A tryptophan on a helix, with leucines, a lysine and a short strand nearby, is the most distinctive residue of this site on pimeloyl-ACP methyl ester carboxylesterase from Pseudomonadota. The binder is a nanobody, numbered sequentially along its chain. All structures and outcomes here are predictions, with no experiment behind them.

Target: MKTHHSPMPSGSSGIVSTLPVARPVAGLAGFEHKFATVDGLRLHYVTGGNPQGDVVVLLAGFPESWFAWRKVMGLLAKTYRVVAPDLPGQGDSDRPMDGYDTQTLASHVHGLLQQLGITRYCLAAHDIGA

Starting nanobody: QVQLQESGGGLVQAGGSLRLSCAASGRTVSRLTIGWFRQAPGKEREFVATIISIIGVTYYTDSVKGRFTISRDNAKNTVYLQMNSLKPDDTAVYYCAAVDPLNADGLDESSYDYWGQGTQVTVSS

The two are predicted to dock like this:
């Protein structure tokens, strides 16, 4: 078997291959790593759960990533369609030189959700200012 | 520090209802996962229900689904467990517990950091 040297990353934070092949999340059945380009930025997100369920979007504060939510995602997935993006500057998303004010970050999340066809959702956000 | 105080327990006939309260101090219930556990005589403490703070998502053990409802009142900093259609098997000391939402999924008692002292519920046949 000839594979490229894009090995499956272990559970360490933030380093994920950019290859287009689907990537299951280790330890979280039914979840996948995915990428989207939003406002010129490559954003990583993890998604899974019930595709017919109401959407829950999980945002972590810096310096965390989607990984902060790992302990609740499996339970939420029984009912909800779950989306846990890495904000710019987190995890495997792009790290631009600026644009980290709340309004700009919110516009990037909105853009991602629009690309996923998500118009209604519940938002859960961990305390970013702490 | 978070302090929790249960109230509302008592004696009720089978088929009846009770509402338990878990009043919190030290942190707001909107920023905590709050769970209810119960311990019947001679048994280990078991999970009953949880509410995961920020999104208000609730989970119940199978034996209480459809009969018990967990809810919160942020103004009173209190979480409630409404218990309807009570059965003798629901007899137990009921405890509320709290944990930071990111530290646990809310189902495992060992992951909870703060505990109340408990309130007795007795359901007679």
């Amino acid at each position: 078997m000839k594979t490229h040297h894009s090995p499956m990353p272990s559970g360490s934070s933030g380093i994920v291959s950019t290859l287009p092949v689907a990537r299951p999340v280790a330890g979280l059945a039914g979840f996948e790593h995915k990428f989207a380009t939003v406002d010129g930025l490559r954003l990583h997100y993890v998604t899974g759960g019930n595709p017919q369920g109401d959407v829950v979007v999980l945002l972590a504060g810096f310096p965390e990533s989607w990984f902060a939510w790992r302990k609740v995602m499996g339970l939420l997935a029984k009912t909800y369609r779950v989306v846990a993006p890495d904000l710019p500057g987190q995890g495997d998303s792009d790290r631009p030189m600026d644009g980290y004010d709340t309004q700009t970050l919110a516009s990037h999340v909105h853009g991602l959700l629009q690309q996923l066809g998500i118009t209604r959702y519940c938002l859960a956000a961990h305390d970013i200012g702490a | 520090q978070v302090q929790l105080q249960e109230s509302g327990g008592g004696l009720v006939q089978a088929g009846g209802s009770l509402r338990l309260s878990c009043a919190a101090s030290g942190r707001t219930v909107s920023r905590l996962t709050i769970g209810w556990f119960r311990q019947a005589p001679g048994k280990e403490r078991e999970f009953v229900a949880t509410i995961i703070s920020i999104i208000g998502v609730t989970y119940y053990t199978d034996s209480v689904k459809g009969r018990f409802t967990i809810s919160r009142d942020n103004a009173k900093n209190t979480v409630y467990l409404q218990m309807n259609s009570l059965k003798p098997d629901d007899t137990a000391v009921y405890y509320c517990a709290a944990v930071d939402p990111l530290n646990a999924d809310g189902l495992d008692e060992s992951s909870y950091d703060y505990w109340g002292q408990g309130t007795q519920v007795t359901v007679s046949s």

Initially, the nanobody's CDR2 sets Ile54, Ile55, Val57 and Tyr59 against a patch formed by target Leu75, Leu76, Tyr80 and Ala124. From CDR3, Leu102 meets target Ala68, Trp69 and His126, while Leu107 rests on target Leu75. Every change is to the nanobody, made on the running best and compared with it.

Round 1, Ile55Phe, is predicted to impair binding. The isoleucine sits against target Leu76 and Ala124, whereas the variant cannot be placed reliably. An aromatic ring may be too bulky here.

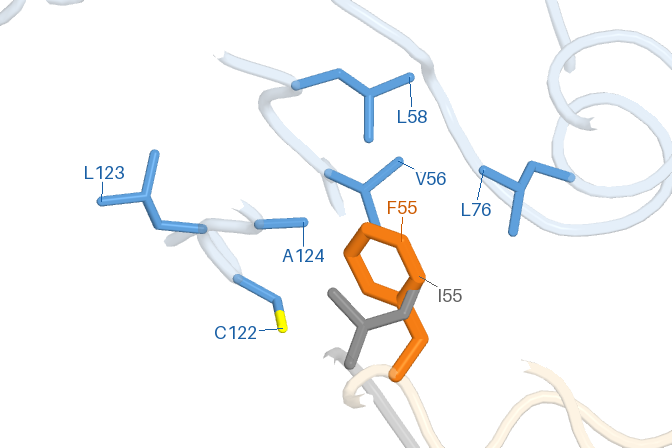
Ile55Phe near target Leu76 and Ala124, with the old side chain gray, the new one orange and target residues blue. In every panel, a dashed line is a polar contact in that particular model; only those that persist from model to model count as bonds in the text.

Round 2, Pro101Ile, is predicted to stabilize the complex greatly and becomes the running best. Proline only grazes target Val72, and isoleucine adds light touches on target Trp69 and His126. Nearby, binder Asn103 gains a hydrogen bond to target Lys71, and binder Asp105 settles against that lysine. Removing proline's backbone constraint may let CDR3 seat better.

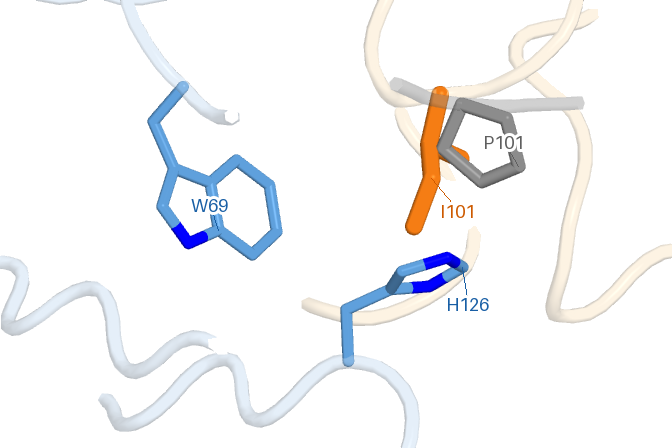
Pro101Ile beside target Trp69 and His126.

Round 3 tries Leu102Gly, and the modelled interface deteriorates sharply. Glycine has nothing to replace the leucine's packing against target Ala68, Trp69 and His126, and no dependable pose emerges. That suggests the leucine is a hydrophobic anchor.

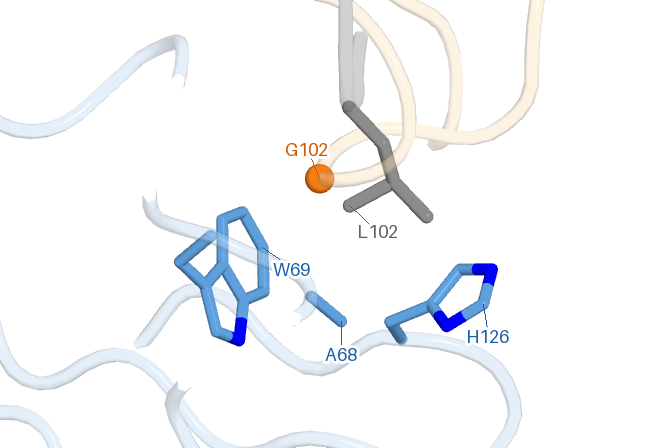
Leu102Gly with target Ala68, Trp69 and His126.

For round 4, Val57Leu + Ile101Leu + Ala104Lys, the predicted effect is strongly negative. Beforehand, Val57 contacts target Leu76 and Tyr80, while Ile101 and Ala104 skim the surface. The variant's placement is uncertain. A new lysine near target Lys71 could be repelled, but the changes cannot be separated.

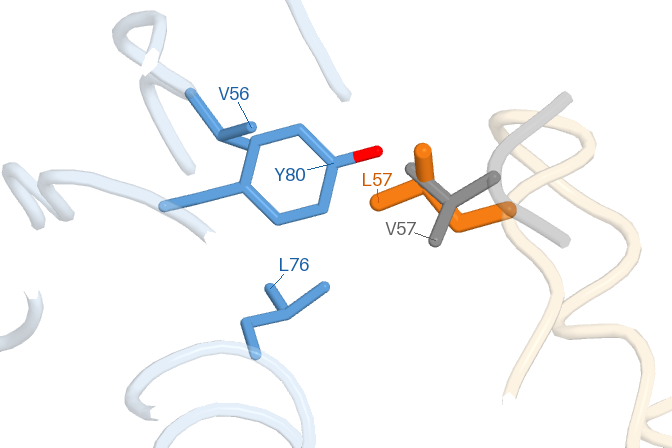
Val57Leu near target Val56, Leu76 and Tyr80.

Asn103Arg, in round 5, is predicted to diminish binding severely. Asparagine hydrogen-bonds to target Lys71, and with arginine there is no trustworthy pose. A long, positive side chain is probably a poor partner for lysine.

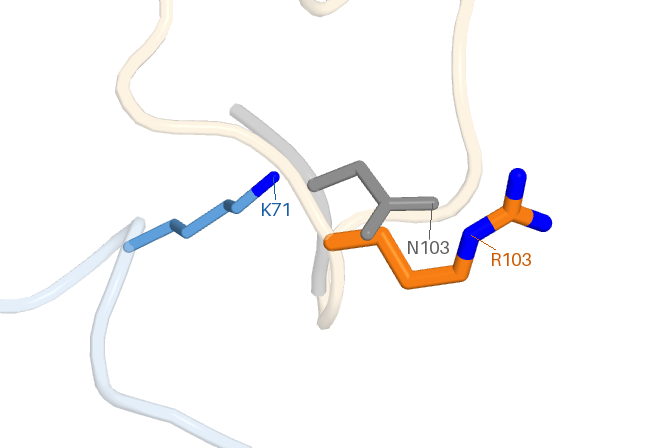
Asn103Arg beside target Lys71.

Round 6, Arg31Pro + Ile101Tyr + Asn103Phe, is predicted to destabilize the complex greatly. It removes both the CDR1 arginine that forms a salt bridge with target Asp127 and the amide that bonds to target Lys71, while adding large rings to CDR3. Any of these could explain why the variant finds no clear position.

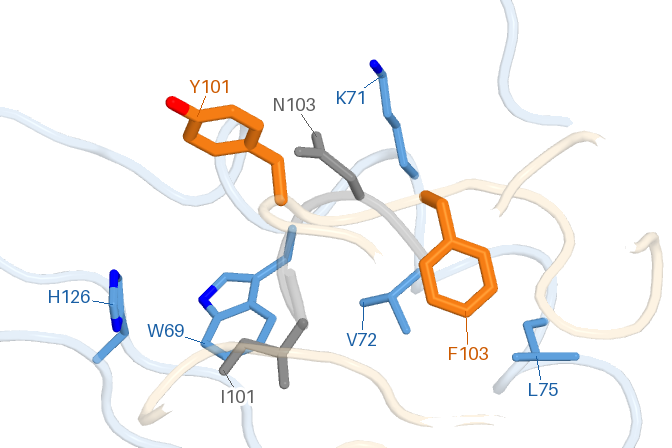
Asn103Phe and Ile101Tyr among target Trp69, Lys71 and His126.

With Ile52Trp + Tyr59Thr + Ala104Leu in round 7, the modelled interface deteriorates badly. Tyr59 lies against target Leu75 and hydrogen-bonds to its backbone, a reach threonine probably lacks. Ile52 and Ala104 only brush the target, but that need not mean room for larger residues. Without a reliable pose, the cause stays open.

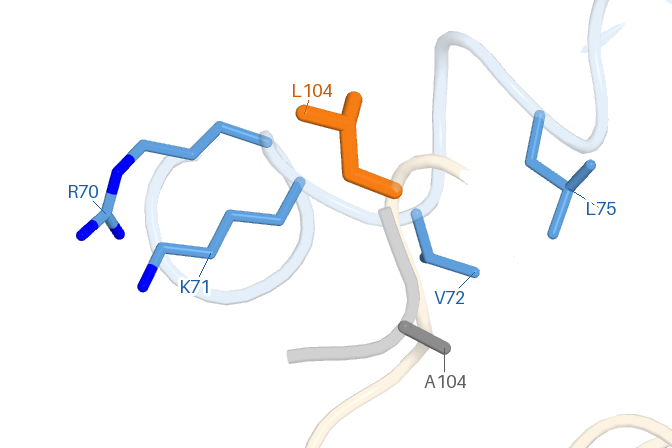
Ala104Leu, laid onto the earlier design's pose, near target Lys71, Val72 and Leu75.

Round 8, Ser53Val + Val57Ile, is predicted to boost binding greatly, and both changes carry forward. Binder position 53 has no persistent target contact before or after, and Ile57 keeps target Tyr80 while losing Leu76. These contacts do not explain the gain, though an effect on the shape of CDR2 is possible.

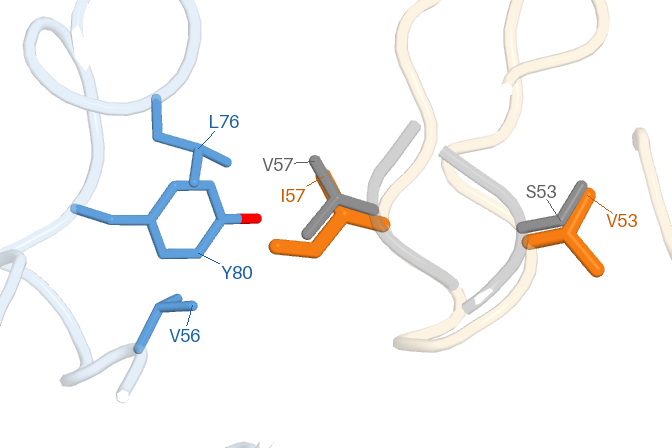
Val57Ile and Ser53Val with target Val56, Leu76 and Tyr80.

In round 9, Arg31Asp + Ile101Val + Asp105Glu, the predicted effect is neutral, so the running best stands. Asp31 loses the salt bridge to target Asp127 and only grazes His126. Val101 leans on target His126, where isoleucine had come to rest on Trp69. Glu105 stays against target Lys71, and binder Ile57 picks up target Leu76. Gains and losses may cancel.

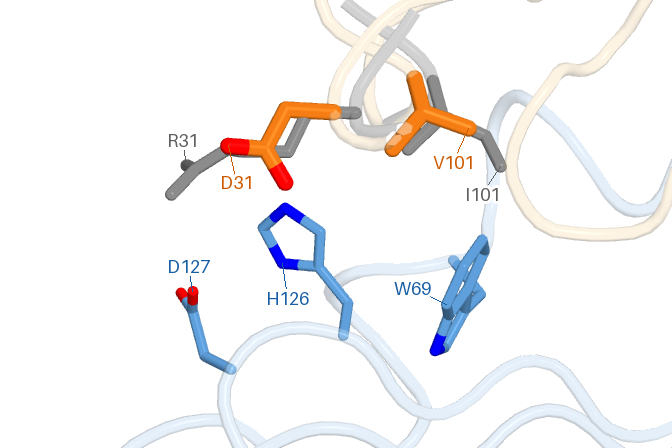
Ile101Val and Arg31Asp near target Trp69, His126 and Asp127.

Round 10, Arg31Leu + Leu102Glu + Asp105Glu, is predicted to impair binding severely. Glu102 trades leucine's hydrophobic packing for a negative charge near target Glu64. The salt bridge to target Asp127 goes, as does binder Ile54's contact with target Ala124. Round 9 tolerates both Glu105 and loss of that bridge, so Glu102 is the main suspect, although it is not tested alone.

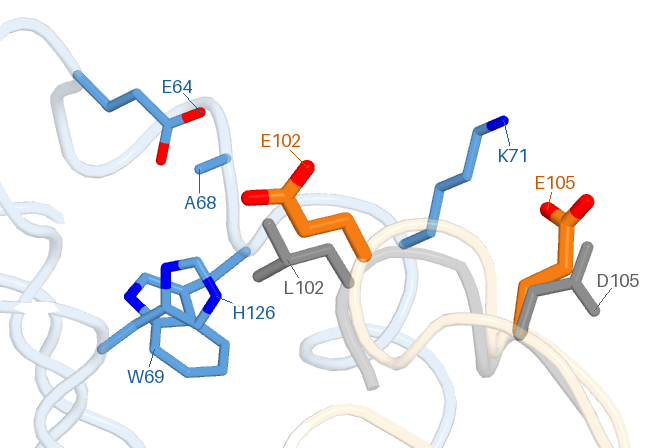
Leu102Glu and Asp105Glu with target Glu64, Trp69 and Lys71.

Round 11 makes the single change Asn103Asp, and the predicted effect is strongly negative. Despite its complementary charge, aspartate loses the hydrogen bond and hardly reaches target Lys71. Binder Asp105 also slides from that lysine to target Leu75. Hydrogen-bond geometry seems to matter more here than charge pairing.

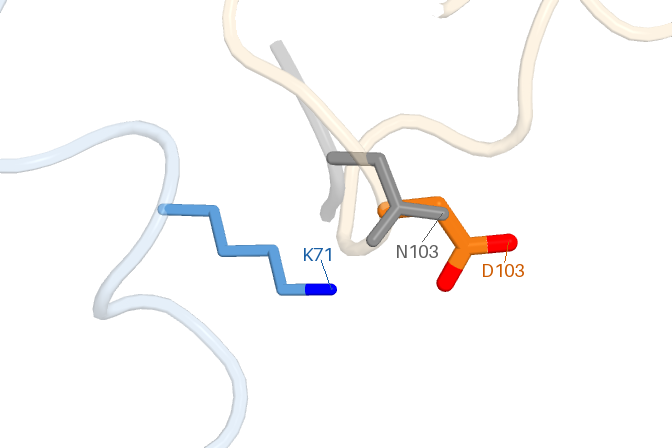
Asn103Asp beside target Lys71.

Ile55Thr, in round 12, is predicted to destabilize the complex greatly. Isoleucine rests on target Ala124, while threonine meets target Cys122 instead. The smaller, polar side chain probably covers this hydrophobic strand poorly.

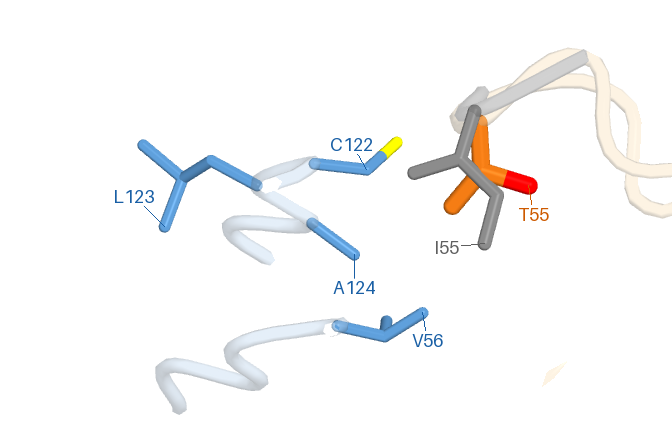
Ile55Thr near target Val56, Cys122 and Ala124.

Round 13, Arg31Lys + Ile57Thr, is predicted to diminish binding. Lys31 reduces the salt bridge with target Asp127 to a faint contact and leaves His126. Thr57 stays against target Tyr80 and adds a hydrogen bond to it. That bond may not repay the lost hydrophobic bulk, but either change could be responsible.

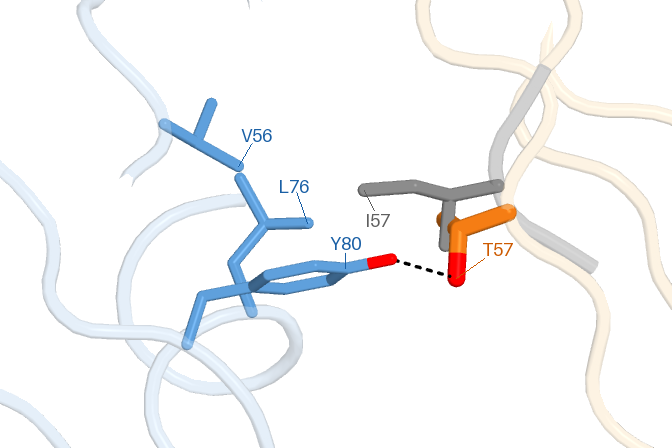
Ile57Thr with target Val56, Leu76 and Tyr80.

Under Asp100Gly + Asp105Asn in round 14, the modelled interface deteriorates sharply. Gly100 gives up a light touch on target His126, and Asn105 moves from target Lys71 to Leu75. Binder Asn103 loses its hydrogen bond, and binder Ile54 leaves target Ala124. One or both aspartates may help hold CDR3 in position.

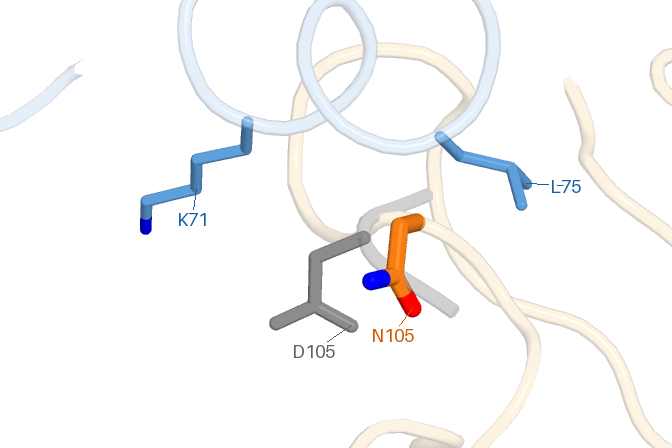
Asp105Asn near target Lys71 and Leu75.

Round 15, Asn103Tyr, is predicted to impair binding greatly. The amide that bonds to target Lys71 is gone, and the variant has no convincing pose. Together with the arginine and aspartate results, this suggests the position needs a compact, neutral hydrogen-bonding group.

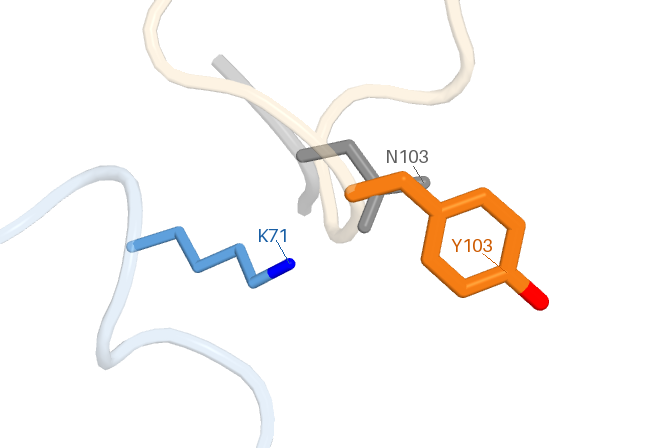
Asn103Tyr beside target Lys71.

Round 16, Arg31Asp + Ile55Leu + Ile101Val, is predicted to improve binding and becomes the running best. Leu55 keeps target Ala124 and adds Val56 and Cys122. Val101 contacts both Trp69 and His126 on the target, and binder Ile57 reaches target Leu76. Asp31 remains against target His126 without the salt bridge. Since Asp31 and Val101 also appear in the neutral round 9, leucine's broader packing is a plausible contributor, but no variant isolates it.

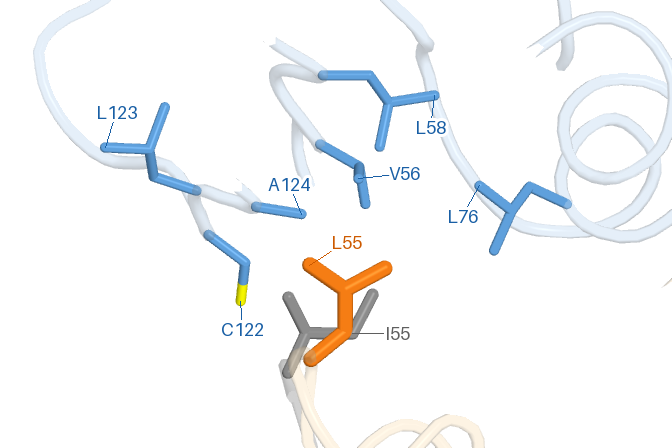
Ile55Leu among target Val56, Cys122 and Ala124.

For round 17, Thr33Ser + Val53Ser + Ile57Phe, the predicted effect is strongly negative. Thr33 and Val53 make no lasting target contact, while Ile57 fits against target Leu76 and Tyr80. The variant cannot be positioned with confidence, so crowding by the ring and an altered loop shape both remain possible.

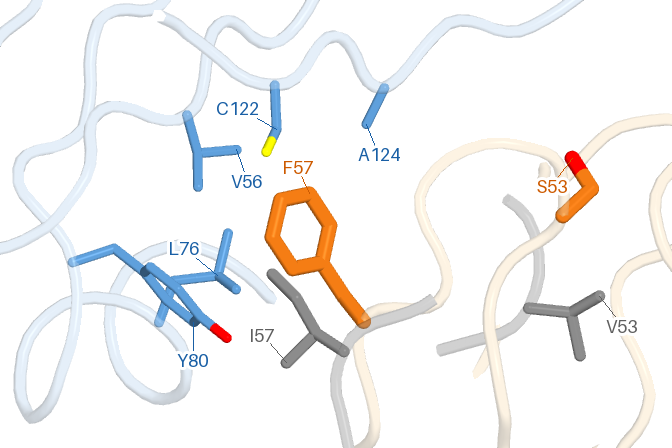
Ile57Phe and Val53Ser near target Leu76, Tyr80 and Cys122.

The best design overall comes from round 16 and carries Arg31Asp + Ser53Val + Ile55Leu + Val57Ile + Pro101Val. Its interface is modelled with confidence, and it is predicted to bind far better than the starting nanobody.

Its sequence: QVQLQESGGGLVQAGGSLRLSCAASGRTVSDLTIGWFRQAPGKEREFVATIIVILGITYYTDSVKGRFTISRDNAKNTVYLQMNSLKPDDTAVYYCAAVDVLNADGLDESSYDYWGQGTQVTVSS

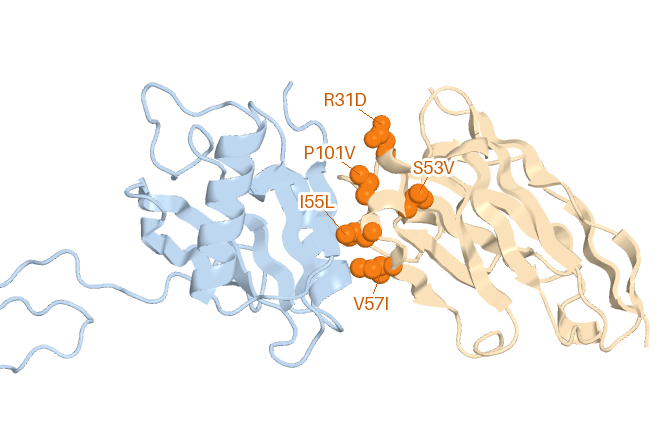
The whole final complex, with the target pale blue, the nanobody pale orange and side chains that differ from the start as orange spheres.

Against this target, the predictions favor medium-sized aliphatic side chains in CDR2: Ile54 and Leu55 over the strand around target Ala124, and Ile57 against target Leu76 and Tyr80, accompanied by Val53 in the binder. Binder Tyr59 and Leu107 cover target Leu75, with the tyrosine also bonding to its backbone.

In CDR3, they favor Leu102 against target Trp69, with isoleucine or valine rather than proline at 101. Target Lys71 is best met by Asn103, with an acidic residue at binder position 105 alongside. The salt bridge from binder position 31 appears dispensable.

The predictions argue against phenylalanine or threonine at binder position 55 and, less certainly, at 57. They also disfavor stripping or charging the side chain at 102, and replacing Asn103 with anything bulky or charged, even when the charge looks complementary.